Designing a nanobody against a molybdopterin synthase sulfur carrier subunit

The target is the sulfur carrier subunit of molybdopterin synthase from Breoghania, or possibly one domain of it.

Target sequence: MSETNLTSPVGTRRIQLRAGLVERAAMPFLDIPVPAQASAAALRAGIAEAYPELADVLGGCLLIAGDRVLGEDETVSAGMPLALVPPMRGG

Starting nanobody (VHH): QVQLVESGGGLVQSGDSLRLSCTASGRLSDFILAGWYRQAPGKRRELVADIDSGGDTAYADSVKGRFTISRDNTKDTVYLQMNSLKPEDTAVYYCNALSLRSRYMYWGKGTQVTVSS

The two are predicted to dock like this:
Amino acid sequence: MSETNLTSPVGTRRIQLRAGLVERAAMPFLDIPVPAQASAAALRAGIAEAYPELADVLGGCLLIAGDRVLGEDETVSAGMPLALVPPMRGG
Amino acid sequence: QVQLVESGGGLVQSGDSLRLSCTASGRLSDFILAGWYRQAPGKRRELVADIDSGGDTAYADSVKGRFTISRDNTKDTVYLQMNSLKPEDTAVYYCNALSLRSRYMYWGKGTQVTVSS
Repeated sequence: MSETNLTSPVGTRRIQLRAGLVERAAMPFLDIPVPAQASAAALRAGIAEAYPELADVLGGCLLIAGDRVLGEDETVSAGMPLALVPPMRGG
Repeated sequence: QVQLVESGGGLVQSGDSLRLSCTASGRLSDFILAGWYRQAPGKRRELVADIDSGGDTAYADSVKGRFTISRDNTKDTVYLQMNSLKPEDTAVYYCNALSLRSRYMYWGKGTQVTVSS
């Protein structure tokens, strides 16, 4: 069964990919099967499970909810925009 | 704490070029990501282009080949060069940037771009 069954099905969250993550995932968005009100930990676990090809970079990425970086223990409310941002590269 | 100020918008004809500028009141080098969004009337705000601190970029399919994002940390400015403008590009354009220090995404007030046929 495709995880992207056309639109964002009930029980999924859409995450905007930014910058180089778009090319790495070969898509601009991820749709992951998590509760509408999910913790940052649940979001990371959901991404790693649904998109194993991202698992090795995920620990360095920032999760953004609305206008701020999510703390590890924070829970996002339903409908809040989500983004995944690649880590800062060293100089 | 940080302010982003857009400039360079205006009314132009189809086929024209514009360059938008977004200047940060703080050091742009503190930002790990900067980008441009746009919102046309009655539409959702959409990501147009972004650039990370390493120079990696991404573009919406509708603007690939016509728009180029760049950043100049010595001037604390992010640019969007918009070539071959079309009426469909008419929108308010917003700059945003993610500050590593504050861990907060900042937005400008927007600048209007109107492209007449």

The target's site combines a stretch around R18 and A19, a hydrophobic patch of L62, I64 and V85, a loop containing D67 to V69, and a tail containing M88 and R89. Numbering runs sequentially along each chain, not by an antibody scheme. All structures and binding outcomes here are computed, not measured. Each design makes replacements in the binder and is compared with the incumbent, the best design so far.

1. The replacements are I to V at position 32 and L to D at position 33, both in CDR1. I32 packs on target L62 and M88, and L33 on target R18 and V85. The pair is predicted to be about neutral, so the incumbent stays. V32 keeps M88 but loses L62, while D33 forms a salt bridge with R18 and still touches V85. Binder Y37 stops packing on R18. The new charge pair may simply offset the lost packing.

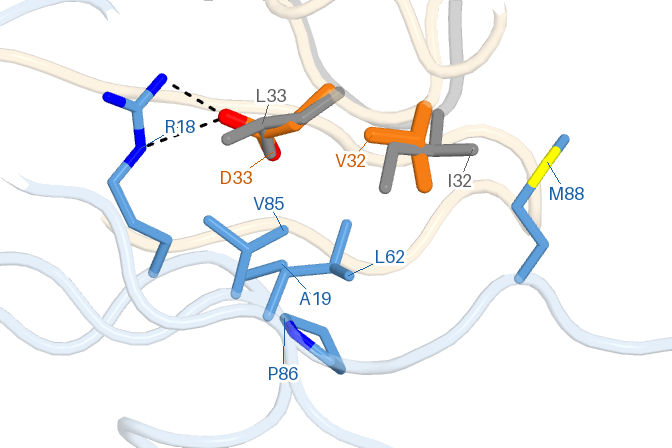
I to V at 32 and L to D at 33 near target R18, L62, V85 and M88, with old side chains gray, new ones orange and target residues blue. Only one of the repeated predictions is pictured each time, with dashes for its possible hydrogen bonds; the text goes by what most predictions agree on, which may be fewer bonds.

2. This design has L to I at position 33 and Y to R at position 104, in CDR3. L33 lies against target R18 and V85, and Y104 against target D67 and R68. It is predicted to bind better and becomes the incumbent. I33 keeps both contacts and R104 forms a salt bridge with D67, although binder Y37 no longer packs on R18. Adding a charge pair while preserving hydrophobic contact plausibly explains the gain, but neither replacement is isolated.

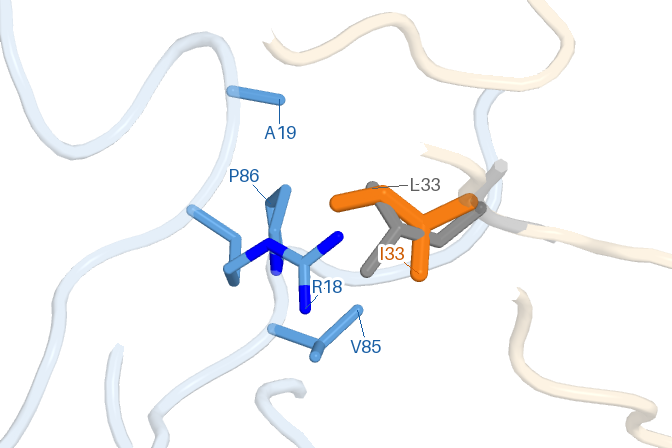
L to I at 33, beside target R18 and V85.

3. Here we make D to E at position 50, in CDR2, and L to R at position 98, in CDR3. D50 forms a salt bridge with target R18 and a hydrogen bond to the backbone of target A19, packing on both. L98 rests on target I64 and V85. The pair is expected to hurt greatly and is dropped. No reliable complex emerges. Glutamate may be too long for the aspartate's geometry, or arginine may bring charge onto a hydrophobic patch.

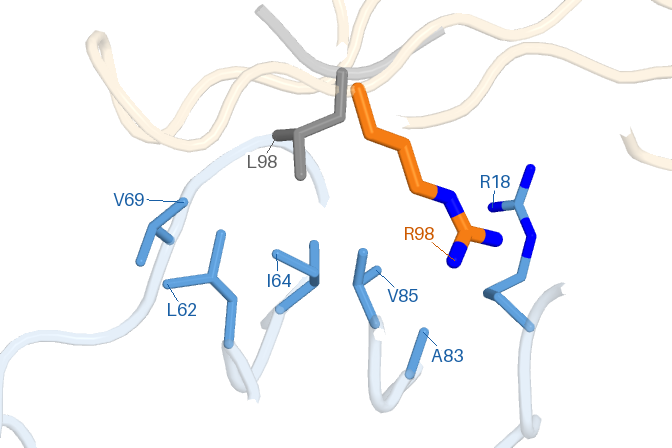
L to R at 98, overlaid on the earlier pose, near target L62, I64 and V85.

4. The design combines D to W at position 50 with A to M at position 58, also in CDR2. D50 holds target R18 and A19, and A58 touches target A19 and V22. Binding is predicted to be far worse, and the incumbent stands. The binder has no dependable placement. Tryptophan cannot form the salt bridge, and two larger side chains may crowd A19.

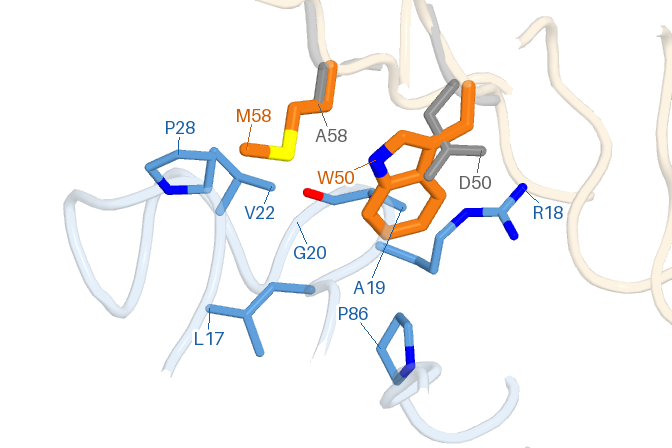
D to W at 50 and A to M at 58, overlaid on the earlier pose, near target R18, A19 and V22.

5. Now we make A to I at position 58 and R to N at position 104. A58 contacts target A19 and V22, and R104 pairs with target D67. This is predicted to impair binding and is not kept. I58 adds target G20 and E23 to its contacts, and binder Y37 gains packing on target Q16 and R18, but N104 only grazes D67 and R68. The lost salt bridge may outweigh the added packing, or the branched isoleucine may fit awkwardly.

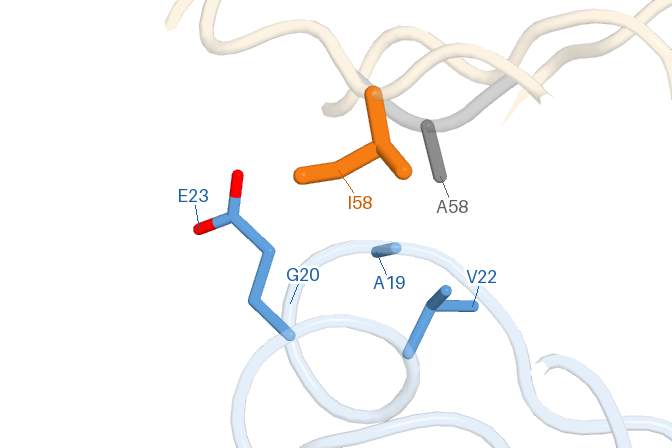
A to I at 58, beside target A19, G20, V22 and E23.

6. D to W at position 50 comes with L to F at position 100, in CDR3. D50 engages target R18 and A19, while L100 packs on target M88. The combination is predicted to be strongly deleterious and is discarded. The model cannot place it with confidence. Tryptophan at 50 is shared with design 4, making it the likelier cause and leaving the phenylalanine hard to judge.

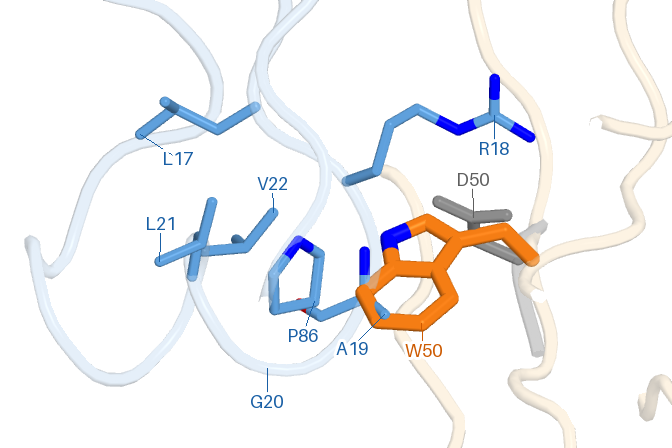
D to W at 50, overlaid on the earlier pose, near target R18, A19 and G20.

7. The replacements are D to L at position 50 and D to H at position 52. Both CDR2 aspartates touch target A19, and D50 also pairs with target R18. The design is predicted to bind far worse, leaving the incumbent in place. Its pose is unresolved. Leucine is close to aspartate in size, which suggests that the carboxylate itself matters, though the histidine could also contribute.

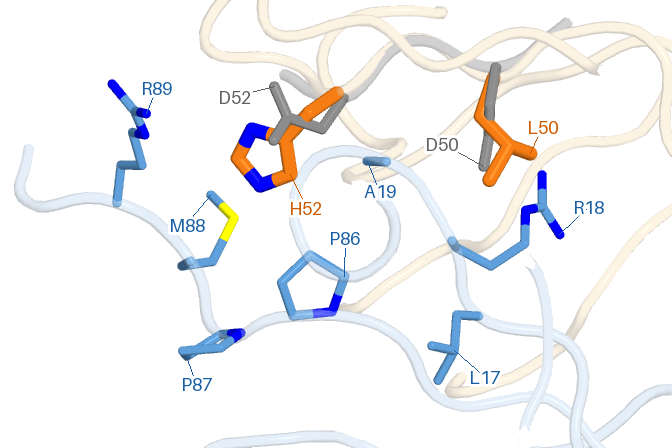
D to L at 50 and D to H at 52, overlaid on the earlier pose, near target R18, A19 and P86.

8. This design has A to L at position 34, in CDR1, and R to M at position 103, in CDR3. A34 only brushes target R18. R103 packs on target V69 and shares a backbone hydrogen bond with it. The pair is expected to hurt and is set aside. L34 remains marginal, M103 keeps both interactions, and binder I32 gains target P87. These contacts do not explain the decline.

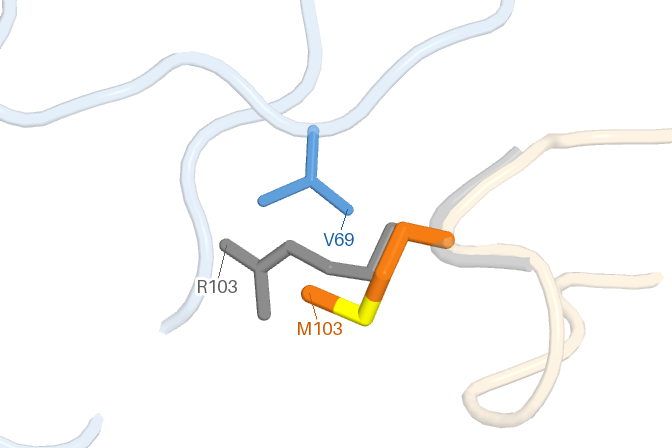
R to M at 103, beside target V69.

9. We make F to I at position 31, in CDR1, and M to F at position 105, in CDR3. F31 has no consistent target contact. M105 packs on target I64 and D67, with a backbone hydrogen bond to D67. The result is predicted to improve binding and is the new incumbent. I31 just reaches target M88, and F105 keeps the methionine's contacts. Elsewhere, binder I32 packs on target L62, binder D56 on target G20, and binder S53 hydrogen-bonds to the backbone of target R89. Binder D50 and L98 stop packing on target A19 and I64, respectively, and binder N96 loses a hydrogen bond to target R18. A rigid ring may cover I64 better, but either replacement could drive the adjustment.

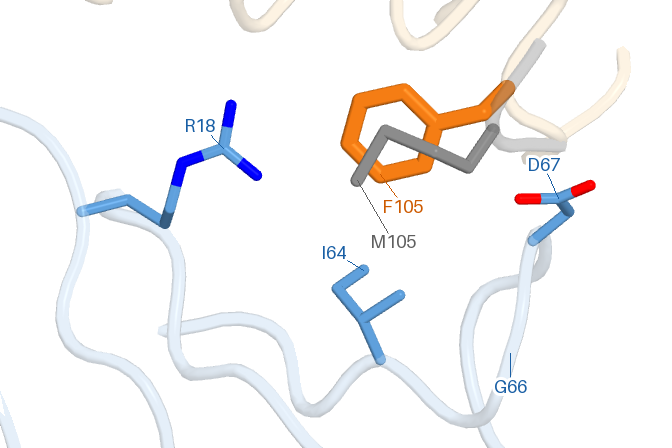
M to F at 105, beside target I64, G66 and D67.

10. The design pairs I to V at position 32 with A to L at position 58. I32 sits on target L62 and M88, and A58 on target A19 and V22. Together they are predicted to be beneficial, and this becomes the incumbent. V32 keeps both partners, while L58 extends to target R18, on which binder L47 and D50 no longer pack. Binder D52 gains target P86, and binder D56 forms a salt bridge with target R24. Leucine may fill space that alanine leaves open, with a shape that suits it better than isoleucine or methionine, though its effect is not separated from the valine's.

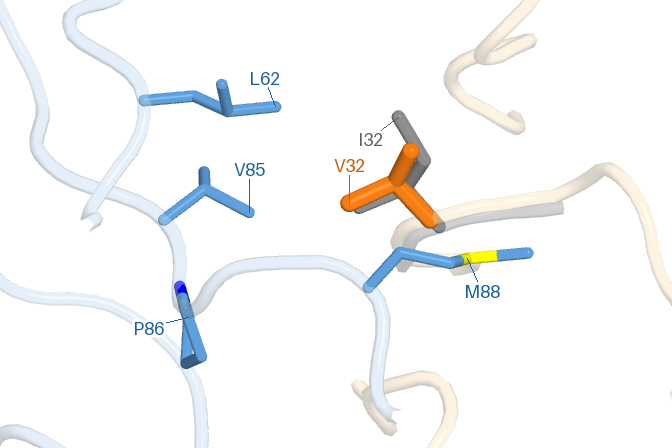
I to V at 32, beside target L62, V85 and M88.

11. Here the replacements are T to V at position 57, in CDR2, and R to D at position 104. T57 lightly touches target A19 and G20, and R104 now packs on target R68. Binding is predicted to be worse, so neither is kept. The binder shifts, with V57 making no steady contact and D104 only skimming target V69. Binder V32 leaves target L62 and M88. Binder Y37 trades target R18 for G66 and D67, and binder R44 reaches target M80. Repulsion between the new aspartate and target D67 may prompt the move.

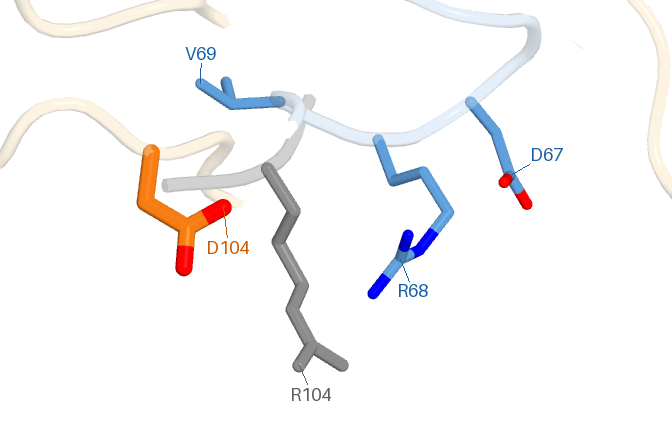
R to D at 104, beside target D67, R68 and V69.

12. This design makes L to Y at position 98 and R to L at position 103. Both old residues pack on target V69, and R103 also bonds to its backbone. The pair is predicted to impair binding severely and is dropped. No trustworthy pose is found. Tyrosine may be too bulky here, and leucine lacks arginine's reach and charge.

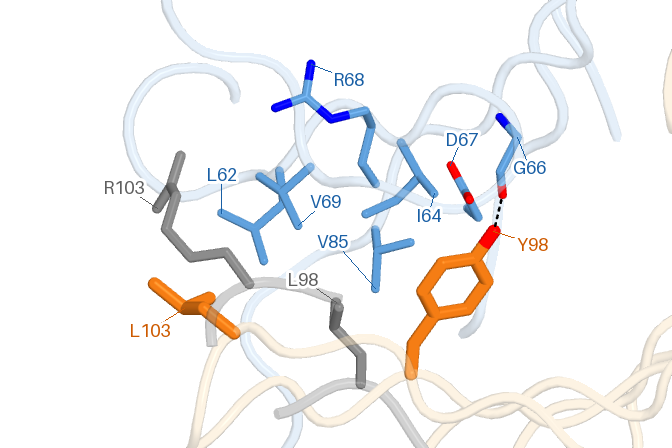
L to Y at 98 and R to L at 103, near target I64, D67 and V69.

13. We combine L to M at position 58 with R to I at position 103. L58 covers target R18, A19 and V22, and R103 lies along target V69. This is expected to hurt badly, and the incumbent remains. The binding mode is uncertain. Methionine at 58 and an uncharged residue at 103 each appear in earlier unfavorable designs, so either may be responsible.

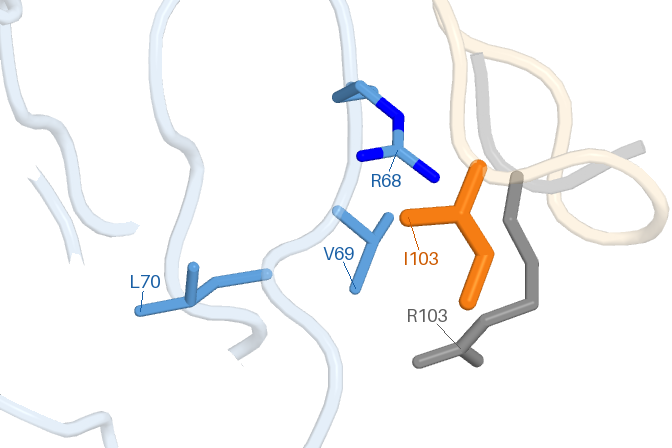
R to I at 103, overlaid on the earlier pose, near target R68, V69 and L70.

14. The replacements are D to S at position 30, in CDR1, and G to S at position 54, in CDR2. D30 grazes target M88, and G54 grazes target R89. The design is predicted to bind worse and is not adopted. S30 stays peripheral and S54 packs on R89, while binder L58 loses target R18. Giving up glycine's flexibility may disturb CDR2, although the lost charge at 30 could also matter.

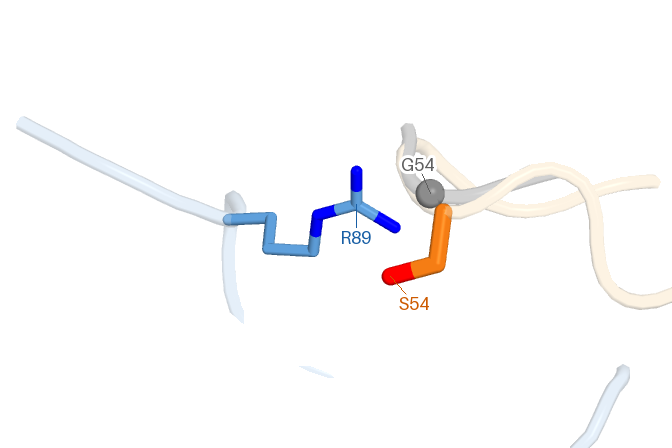
G to S at 54, beside target R89.

15. Now we make D to I at position 52 and S to Y at position 53. D52 packs on target A19 and P86, and S53 hydrogen-bonds to the backbone of target R89. The pair is predicted to be highly deleterious and is discarded. The model settles on no convincing complex. Larger, more hydrophobic side chains probably fit poorly where small polar ones meet the target's tail.

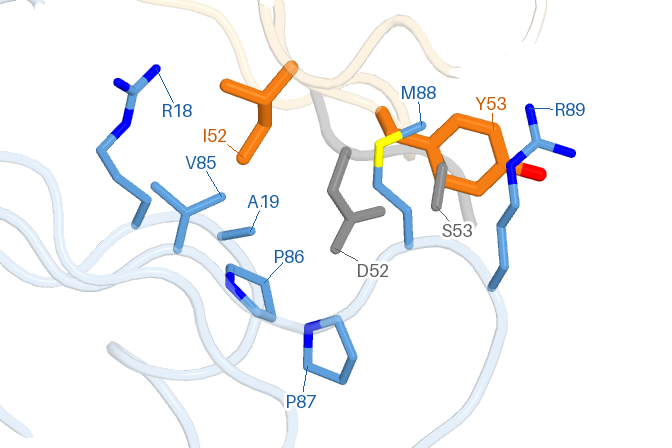
D to I at 52 and S to Y at 53, overlaid on the earlier pose, near target A19, P86 and R89.

16. This design has I to W at position 33 and S to V at position 53. I33 rests on target V85, and S53 bonds to the backbone of target R89. Binding is predicted to be much worse, so the incumbent holds. There is no reliable pose to inspect. Tryptophan may overfill the space at V85, and valine has no hydroxyl for hydrogen bonding.

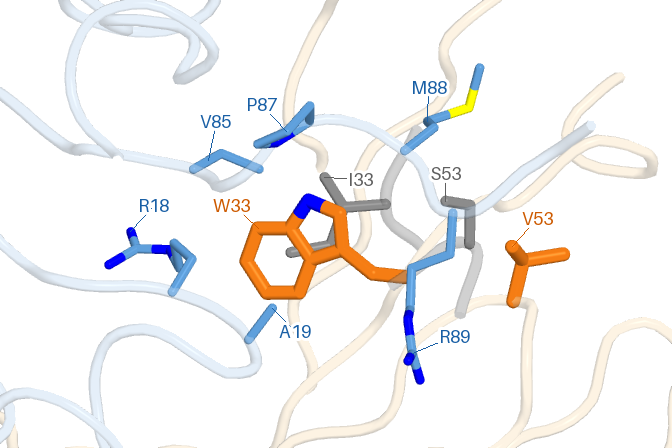
I to W at 33 and S to V at 53, overlaid on the earlier pose, near target V85, M88 and R89.

The best overall is design 10, which carries I31, V32, I33, L58, R104 and F105. It is predicted to bind far better than the start, with a confidently modelled interface.

Final sequence: QVQLVESGGGLVQSGDSLRLSCTASGRLSDIVIAGWYRQAPGKRRELVADIDSGGDTLYADSVKGRFTISRDNTKDTVYLQMNSLKPEDTAVYYCNALSLRSRRFYWGKGTQVTVSS

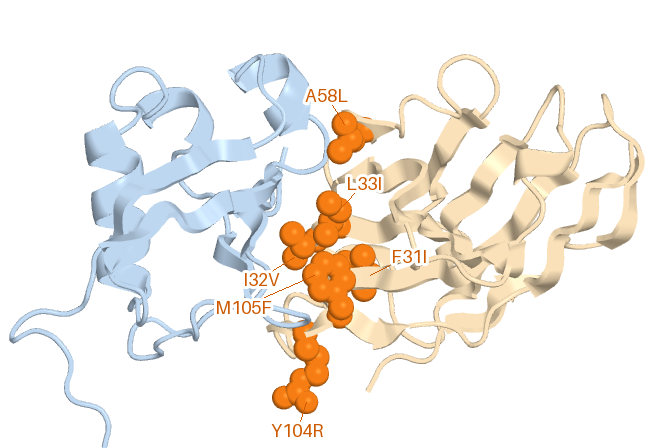
The whole final complex, with the target pale blue, the binder pale orange and side chains that differ from the start as orange spheres.

What does this target want? Since replacements come in pairs, single-position preferences are inferences. The predictions favor aspartate at binder position 50, pairing with target R18 and bonding to the A19 backbone, with binder Y37 also bonding to R18. They favor small polar residues at binder 52 and 53, glycine at 54, and aspartate at 56 facing target R24.

For packing, they favor moderate aliphatic side chains: binder V32 on target L62 and M88, I33 on target V85, L58 on target R18, A19 and V22, L98 on target V69, and L100 on target M88. Binder F105 suits target I64. Along the target's D67 to V69 loop, they favor backbone hydrogen bonds from binder 103 and 105, a hydrogen bond from binder W107 to D67, and arginines at binder 103 and 104.

The predictions argue against replacing binder D50, even with glutamate, against bulky residues at 33, 52, 53 or 98, against methionine at 58, and against giving up either of those arginines.